# Editing a minibinder against an Escherichia coli transferase

Target, a transferase from Escherichia coli: MLKRKIFRLQTRYIIDETAGEVVIGANTRICHGAVIQGPVVIGANCLIGNYAFIRPGTIISNGVKIGFATEIKNAVIEAEATIGPQCFIADSVVANQAYLGAQSTYQ

Starting binder: GNTLLLLKPIDSDSDAEIAAVLLDGVLRLADGRPLEVVDPEAVKRAAESKSEFTIQDTNGNRYRVRKLSP

The effect of each edit is inferred from modelled complexes, so structures and outcomes alike are computed, not measured.

## The binder's loops and first strand

Round 1 tries E17S, on a binder loop where the glutamate makes no lasting contact with the target. Incorporating it is predicted to leave affinity about the same. Serine also stays clear of the target, which probably explains the indifference. The starting design remains the incumbent.

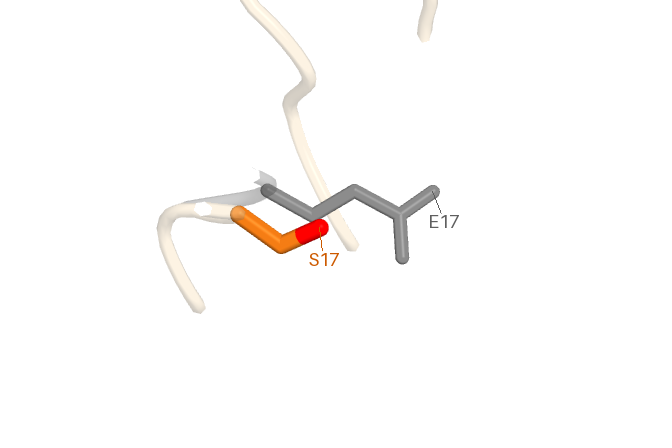
E17S has no target residue near enough to draw; close-ups show the old side chain in gray, the new in orange and target residues in blue. Only one of the repeated predictions is pictured each time, with dashes for its possible hydrogen bonds; the text counts only contacts that most of the models share.

Round 2 tries L4S. This first-strand leucine lies against target P39, V40, G57 and I59. Upon the edit, the complex is predicted to form far less readily, and the binder has no reliable placement. A small polar serine probably cannot cover this mostly nonpolar patch. L4 stays.

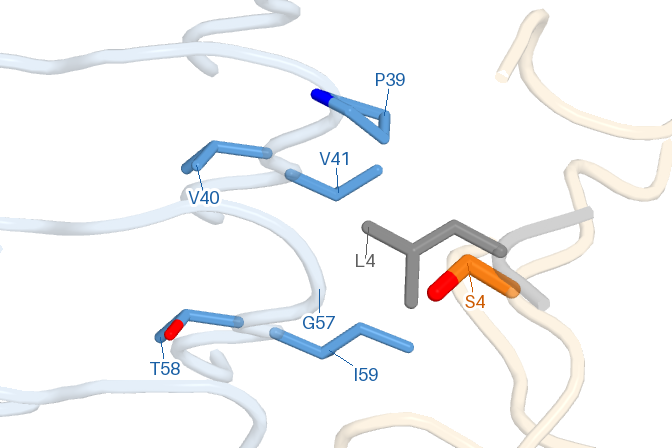
L4S beside target P39, V40, V41, G57, T58 and I59.

Round 3 tries N2G/A20G. Binder N2 rests against target G57 and N74 and hydrogen-bonds to both backbones, while binder A20 grazes target I59. If both edits are made, predicted binding is poorer. G2 loses hold of the target and the new glycine at 20 still only grazes I59, although binder L6 reaches target V23 and binder A30 gains a backbone bond to target N62. The lost asparagine bonds are a plausible cause, but glycine may also loosen the second strand. Neither edit is kept.

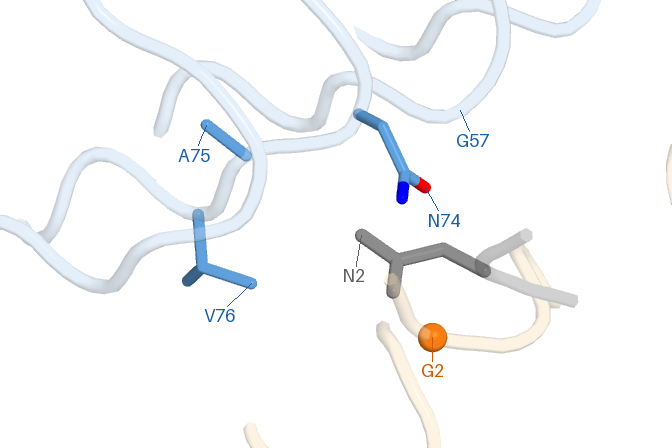
N2G beside target G57, N74, A75 and V76.

Round 4 tries G32F, at a loop glycine that just reaches target E78. Assuming the binder acquires it, the complex is expected to be less stable. The ring settles against target V76 and E78, but the salt bridge from binder R28 to E78 disappears. The added packing seems not to repay the lost charge pair, and G32 stays.

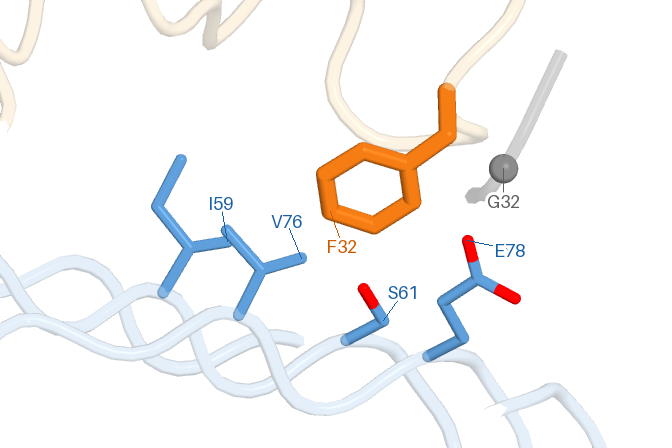
G32F beside target I59, S61, V76 and E78.

Round 5 tries L4F/A30M. L4 covers the patch around target P39 and V40, and binder A30 touches target I59 while its backbone bonds to target S61. Incorporating the pair is predicted to reduce affinity sharply. No dependable binding arrangement emerges. Both side chains grow next to I59, so crowding is plausible, but either could be responsible. Both edits are dropped.

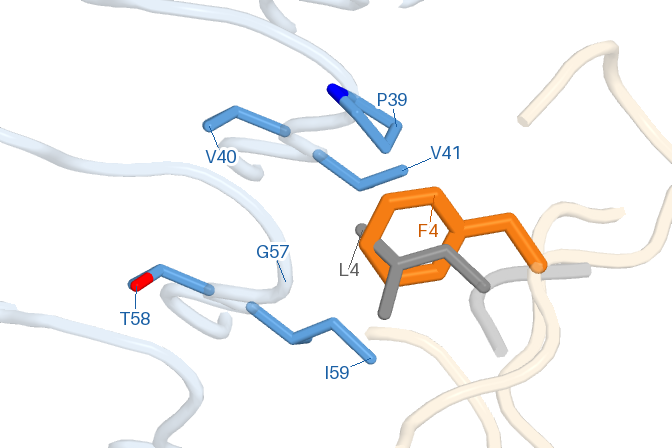
L4F beside target P39, V40, V41, G57, T58 and I59.

## The binder's second strand

Round 6 tries L23K, where the binder's leucine brushes target V93. Upon the edit, the complex is predicted to form more readily. The lysine lightly touches target D91, and binder V21 eases away from target I59. A positive charge near the aspartate may help, though no salt bridge appears and the contacts explain little. The L23K design becomes the incumbent.

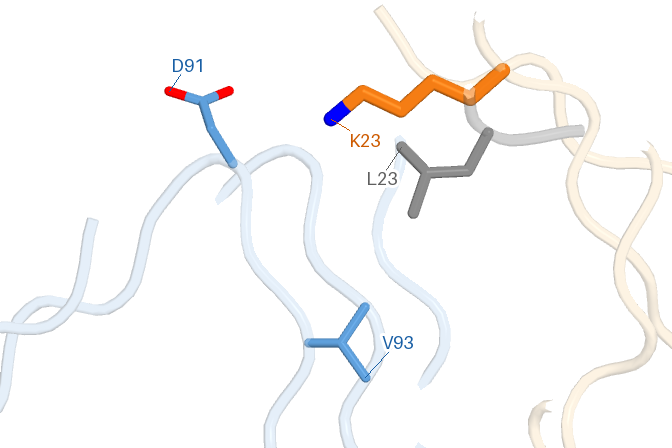
L23K beside target D91 and V93.

Round 7 tries A19I. In the incumbent, this binder alanine sits in light contact with target V41 and I59. If the edit is made, binding is expected to be far poorer. The model cannot place the binder with confidence. Isoleucine matches these neighbours in chemistry, but the gap probably has no room for it. The alanine stays.

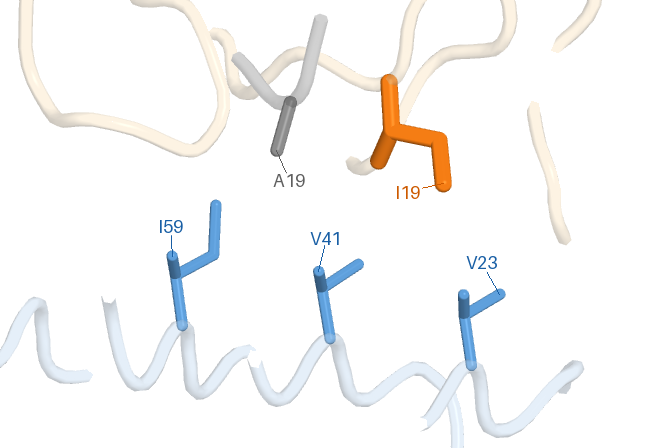
A19I beside target V23, V41 and I59.

Round 8 tries A19M/G32L, replacing the binder alanine beside target V41 and I59 and the glycine at the edge of target E78. Assuming the binder acquires both, the modelled complex is much less stable. Its geometry is too uncertain to give contacts. Each position has already fared badly with a larger residue, so bulk at either or both may be the cause. Neither edit is kept.

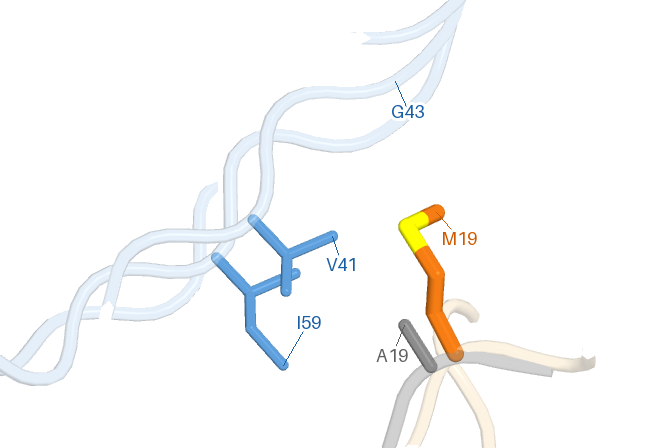
A19M beside target V41, G43 and I59.

Round 9 tries N2K/V21P. N2 bonds to the backbone of target G57 and N74, and binder V21 skims target I59 and V76. Incorporating the pair is predicted to cut affinity severely, leaving no trustworthy placement. Lysine cannot reproduce the short amide of asparagine, and proline removes a backbone NH within a strand. Either could be enough, and the incumbent stands.

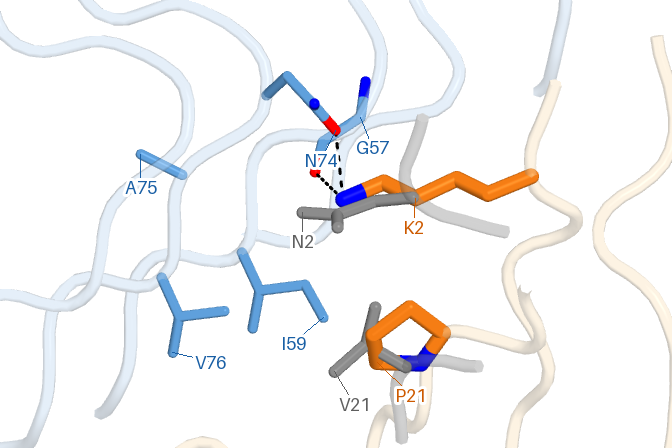
N2K/V21P beside target G57, I59, N74, A75 and V76.

## The binder's termini and supporting positions

Round 10 tries G1P/L68V. Binder G1 brushes target N74, while L68 lies against target E21 and V23 and shares a backbone bond with E21. Upon these edits, the complex is predicted to form more readily.

P1 still only brushes N74. V68 touches target E21 and V41 without the backbone bond, and binder S69 leaves target P39. Elsewhere, binder L4 gains target V41, binder L6 gains target V23, and binder V21 gains target V76. The nonpolar face seems to seat more fully, though neither edit can be credited alone. Both join L23K in the incumbent.

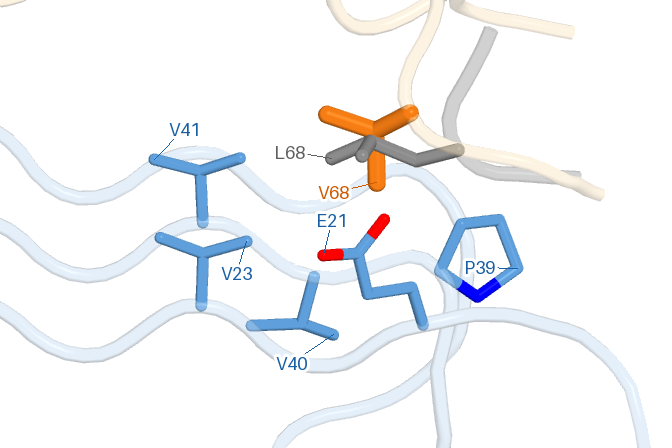
L68V beside target E21, V23, P39, V40 and V41.

Round 11 tries R33E, at a binder loop arginine with no persistent target contact. If it is made, predicted binding is poorer. The glutamate makes no contact either, so the contacts do not explain the loss. Reversing the charge could disturb the binder's own loop or repel acidic target residues from a distance. R33 stays.

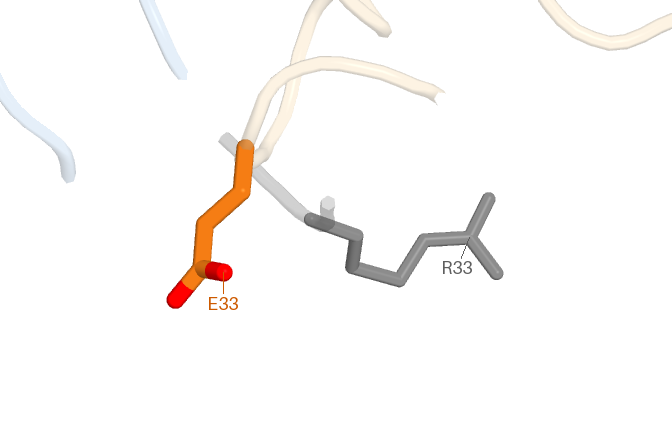
R33E, with the old binder laid onto the new pose and no target residue near enough to draw.

Round 12 tries S69P. This binder serine shares a backbone hydrogen bond with target E21. Assuming the binder acquires the proline, the complex is expected to be far less stable. P69 keeps a backbone bond and also leans on E21, but binder V68 loses target V41. A stiffer tail may pull V68 out of place, though the visible change is small for so large a loss. S69 stays.

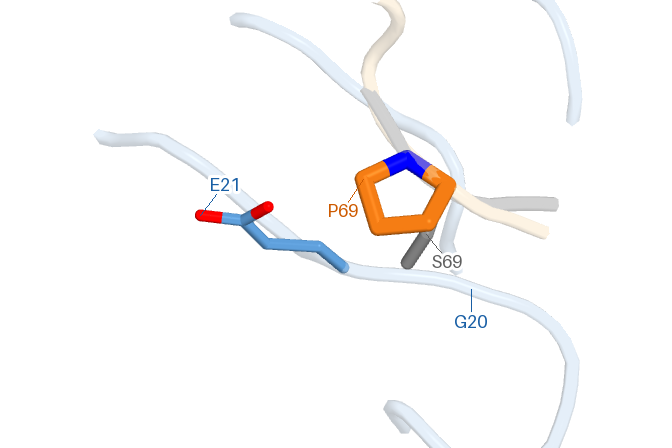
S69P beside target G20 and E21.

Round 13 tries L22I, at a second-strand leucine that makes no regular contact with the target. Incorporating it is predicted to boost affinity. The isoleucine also stays off the target, but binder K23 now rests against target S92 and binder V68 reaches target V23. Beta-branched residues favor strands, so I22 may steady the binding face indirectly. L22I is carried into the incumbent.

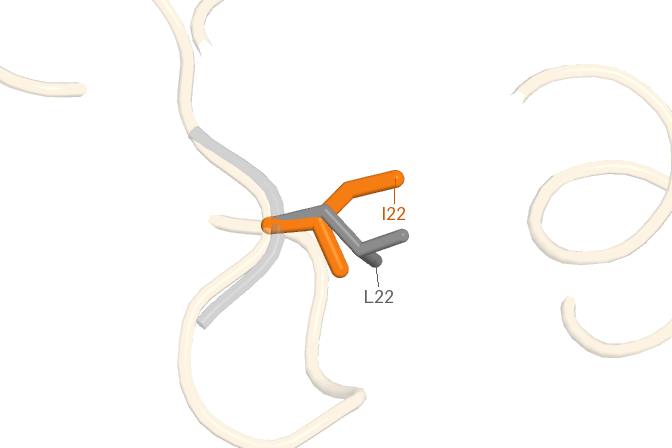
L22I, with no target residue near enough to draw.

## Around target I59, E21 and N74

Round 14 tries A30V, where the binder's loop alanine sits against target I59. Upon the edit, the complex is predicted to form much less readily. Valine touches both I59 and target S61, while binder A19 loses its contact with I59. The branched side chain may prop the two surfaces apart. A30 stays.

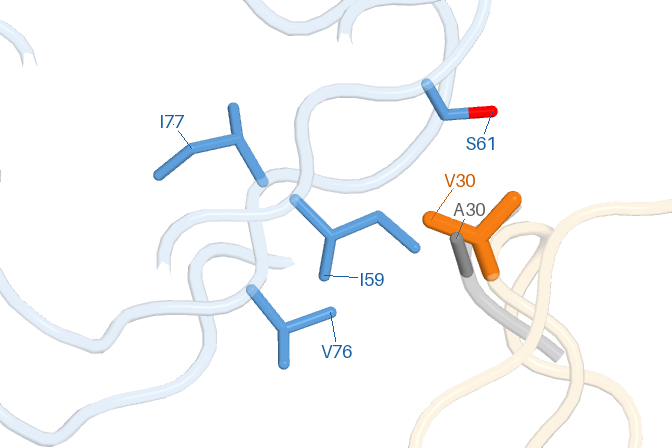
A30V beside target I59, S61, V76 and I77.

Round 15 tries V68K. The binder's valine nestles among target E21, V23 and V41. If the edit is made, binding is expected to be far poorer, and the model finds no convincing way to seat the binder. Lysine might in principle pair with E21, but the two target valines probably need a nonpolar partner, as both leucine and valine are. V68 stays.

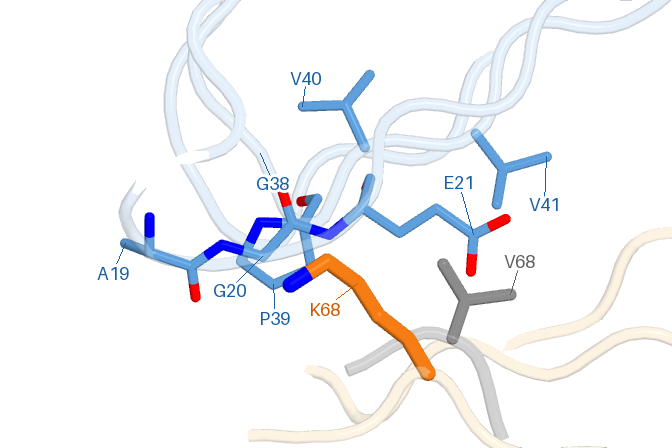
V68K, laid onto the earlier design's pose, beside target A19, G20, E21, G38, P39, V40 and V41.

Round 16 tries A30S/P70I. Binder A30 touches target I59, and P70 skims target A19 and G20. Assuming the binder acquires both, the modelled complex is far less stable. S30 keeps I59 and hydrogen-bonds to target S61, and I70 lies more fully against target A19 and G20. These added contacts do not explain the loss, and the two edits cannot be separated. Neither is kept.

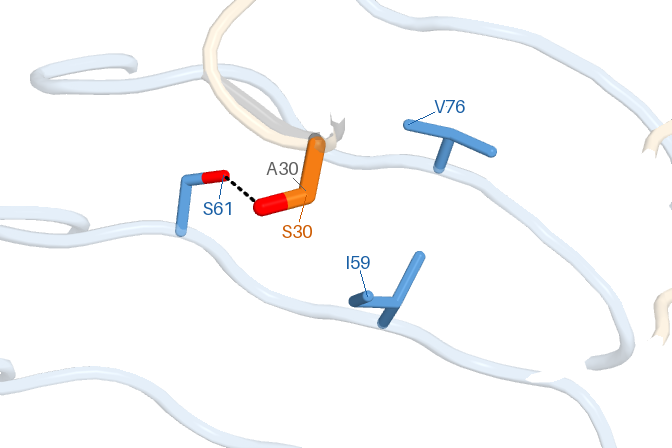
A30S beside target I59, S61 and V76.

Round 17 tries A20N, at the second-strand binder alanine that grazes target I59. Incorporating it is predicted to reduce affinity greatly. Asparagine grazes I59 too, while binder L6 gains target V41 and binder A30 regains its backbone bond to target S61. The contacts offer no cause. Asparagine, like the glycine tried here earlier, is a poor strand former, so the cost may lie in the binder's fold. A20 stays.

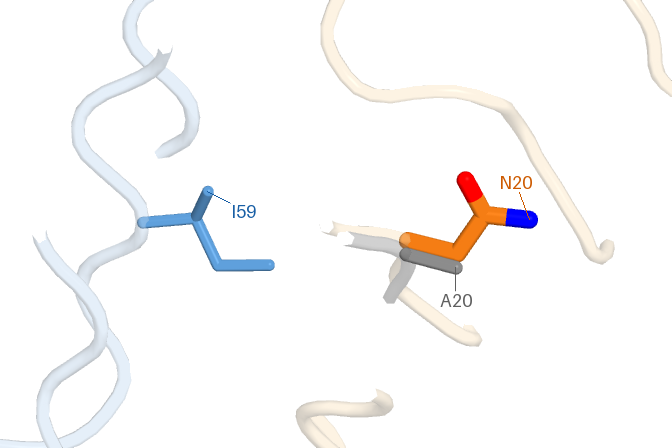
A20N beside target I59.

Round 18 tries N2R, replacing the binder asparagine bonded to the backbone of target G57 and N74. Upon the edit, the complex is predicted to form far less readily.

The arginine keeps bonds to N74, reaches the backbone of target S92 and touches target V76, but it abandons G57. Binder K23 loses target S92 and V93, and the salt bridge from binder R28 to target E78 breaks. Gains by binder L6 at target V41 and binder A30 at target S61 do not compensate. Together with the glycine and lysine variants, this suggests that the site suits asparagine's short reach. N2 stays.

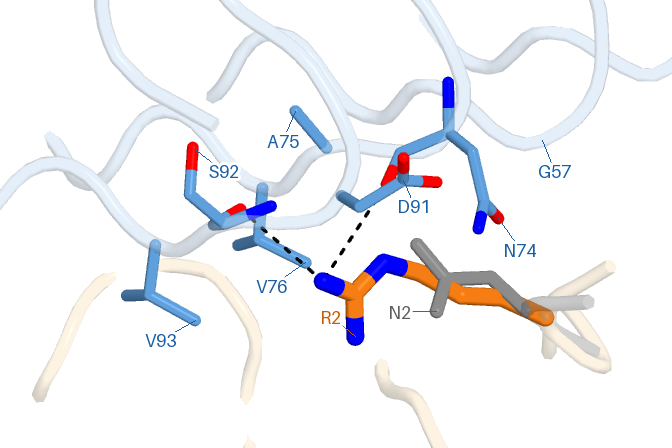
N2R beside target G57, N74, A75, V76, D91, S92 and V93.

## What this target wants from a binder

The best design carries G1P/L22I/L23K/L68V. It is predicted to bind far better than the start, with a confidently modelled interface.

Final binder: PNTLLLLKPIDSDSDAEIAAVIKDGVLRLADGRPLEVVDPEAVKRAAESKSEFTIQDTNGNRYRVRKVSP

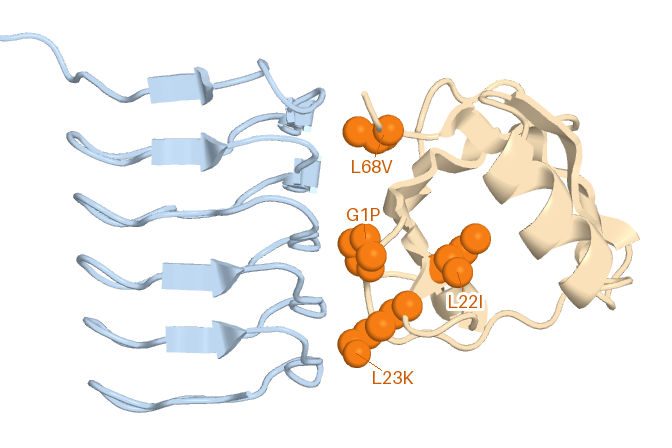
The final complex, with the target pale blue, the binder pale orange and side chains that differ from the start as orange spheres.

The predictions favor a closely fitted nonpolar centre. Binder L4 covers target P39, V40, V41, G57 and I59, and binder V68 meets target E21, V23 and V41, so both positions suit medium aliphatic side chains. Binder L6 adds target V23, and binder V21 adds target I59 and V76. Next to target I59, alanine is favored at binder positions 19, 20 and 30.

Around this centre, the predictions favor specific polar partners: binder N2 for the backbone of target G57 and N74, binder R28 for target E78, and binder R66 for target E21. Binder K23 lies along target S92 and V93, and binder D31 shares a backbone bond with target A79. R28, R66, D31 and L6 are never edited, so their roles rest on modelled contacts alone. Positions off the interface also count, with isoleucine favored over leucine at binder 22 and arginine over glutamate at 33.

The predictions argue against extra bulk at binder 19, 30 and 32, serine at 4, lysine at 68, proline at 69, asparagine at 20 and replacing N2. An added contact is a poor guide by itself here, since several variants gain one and still have weaker predicted binding.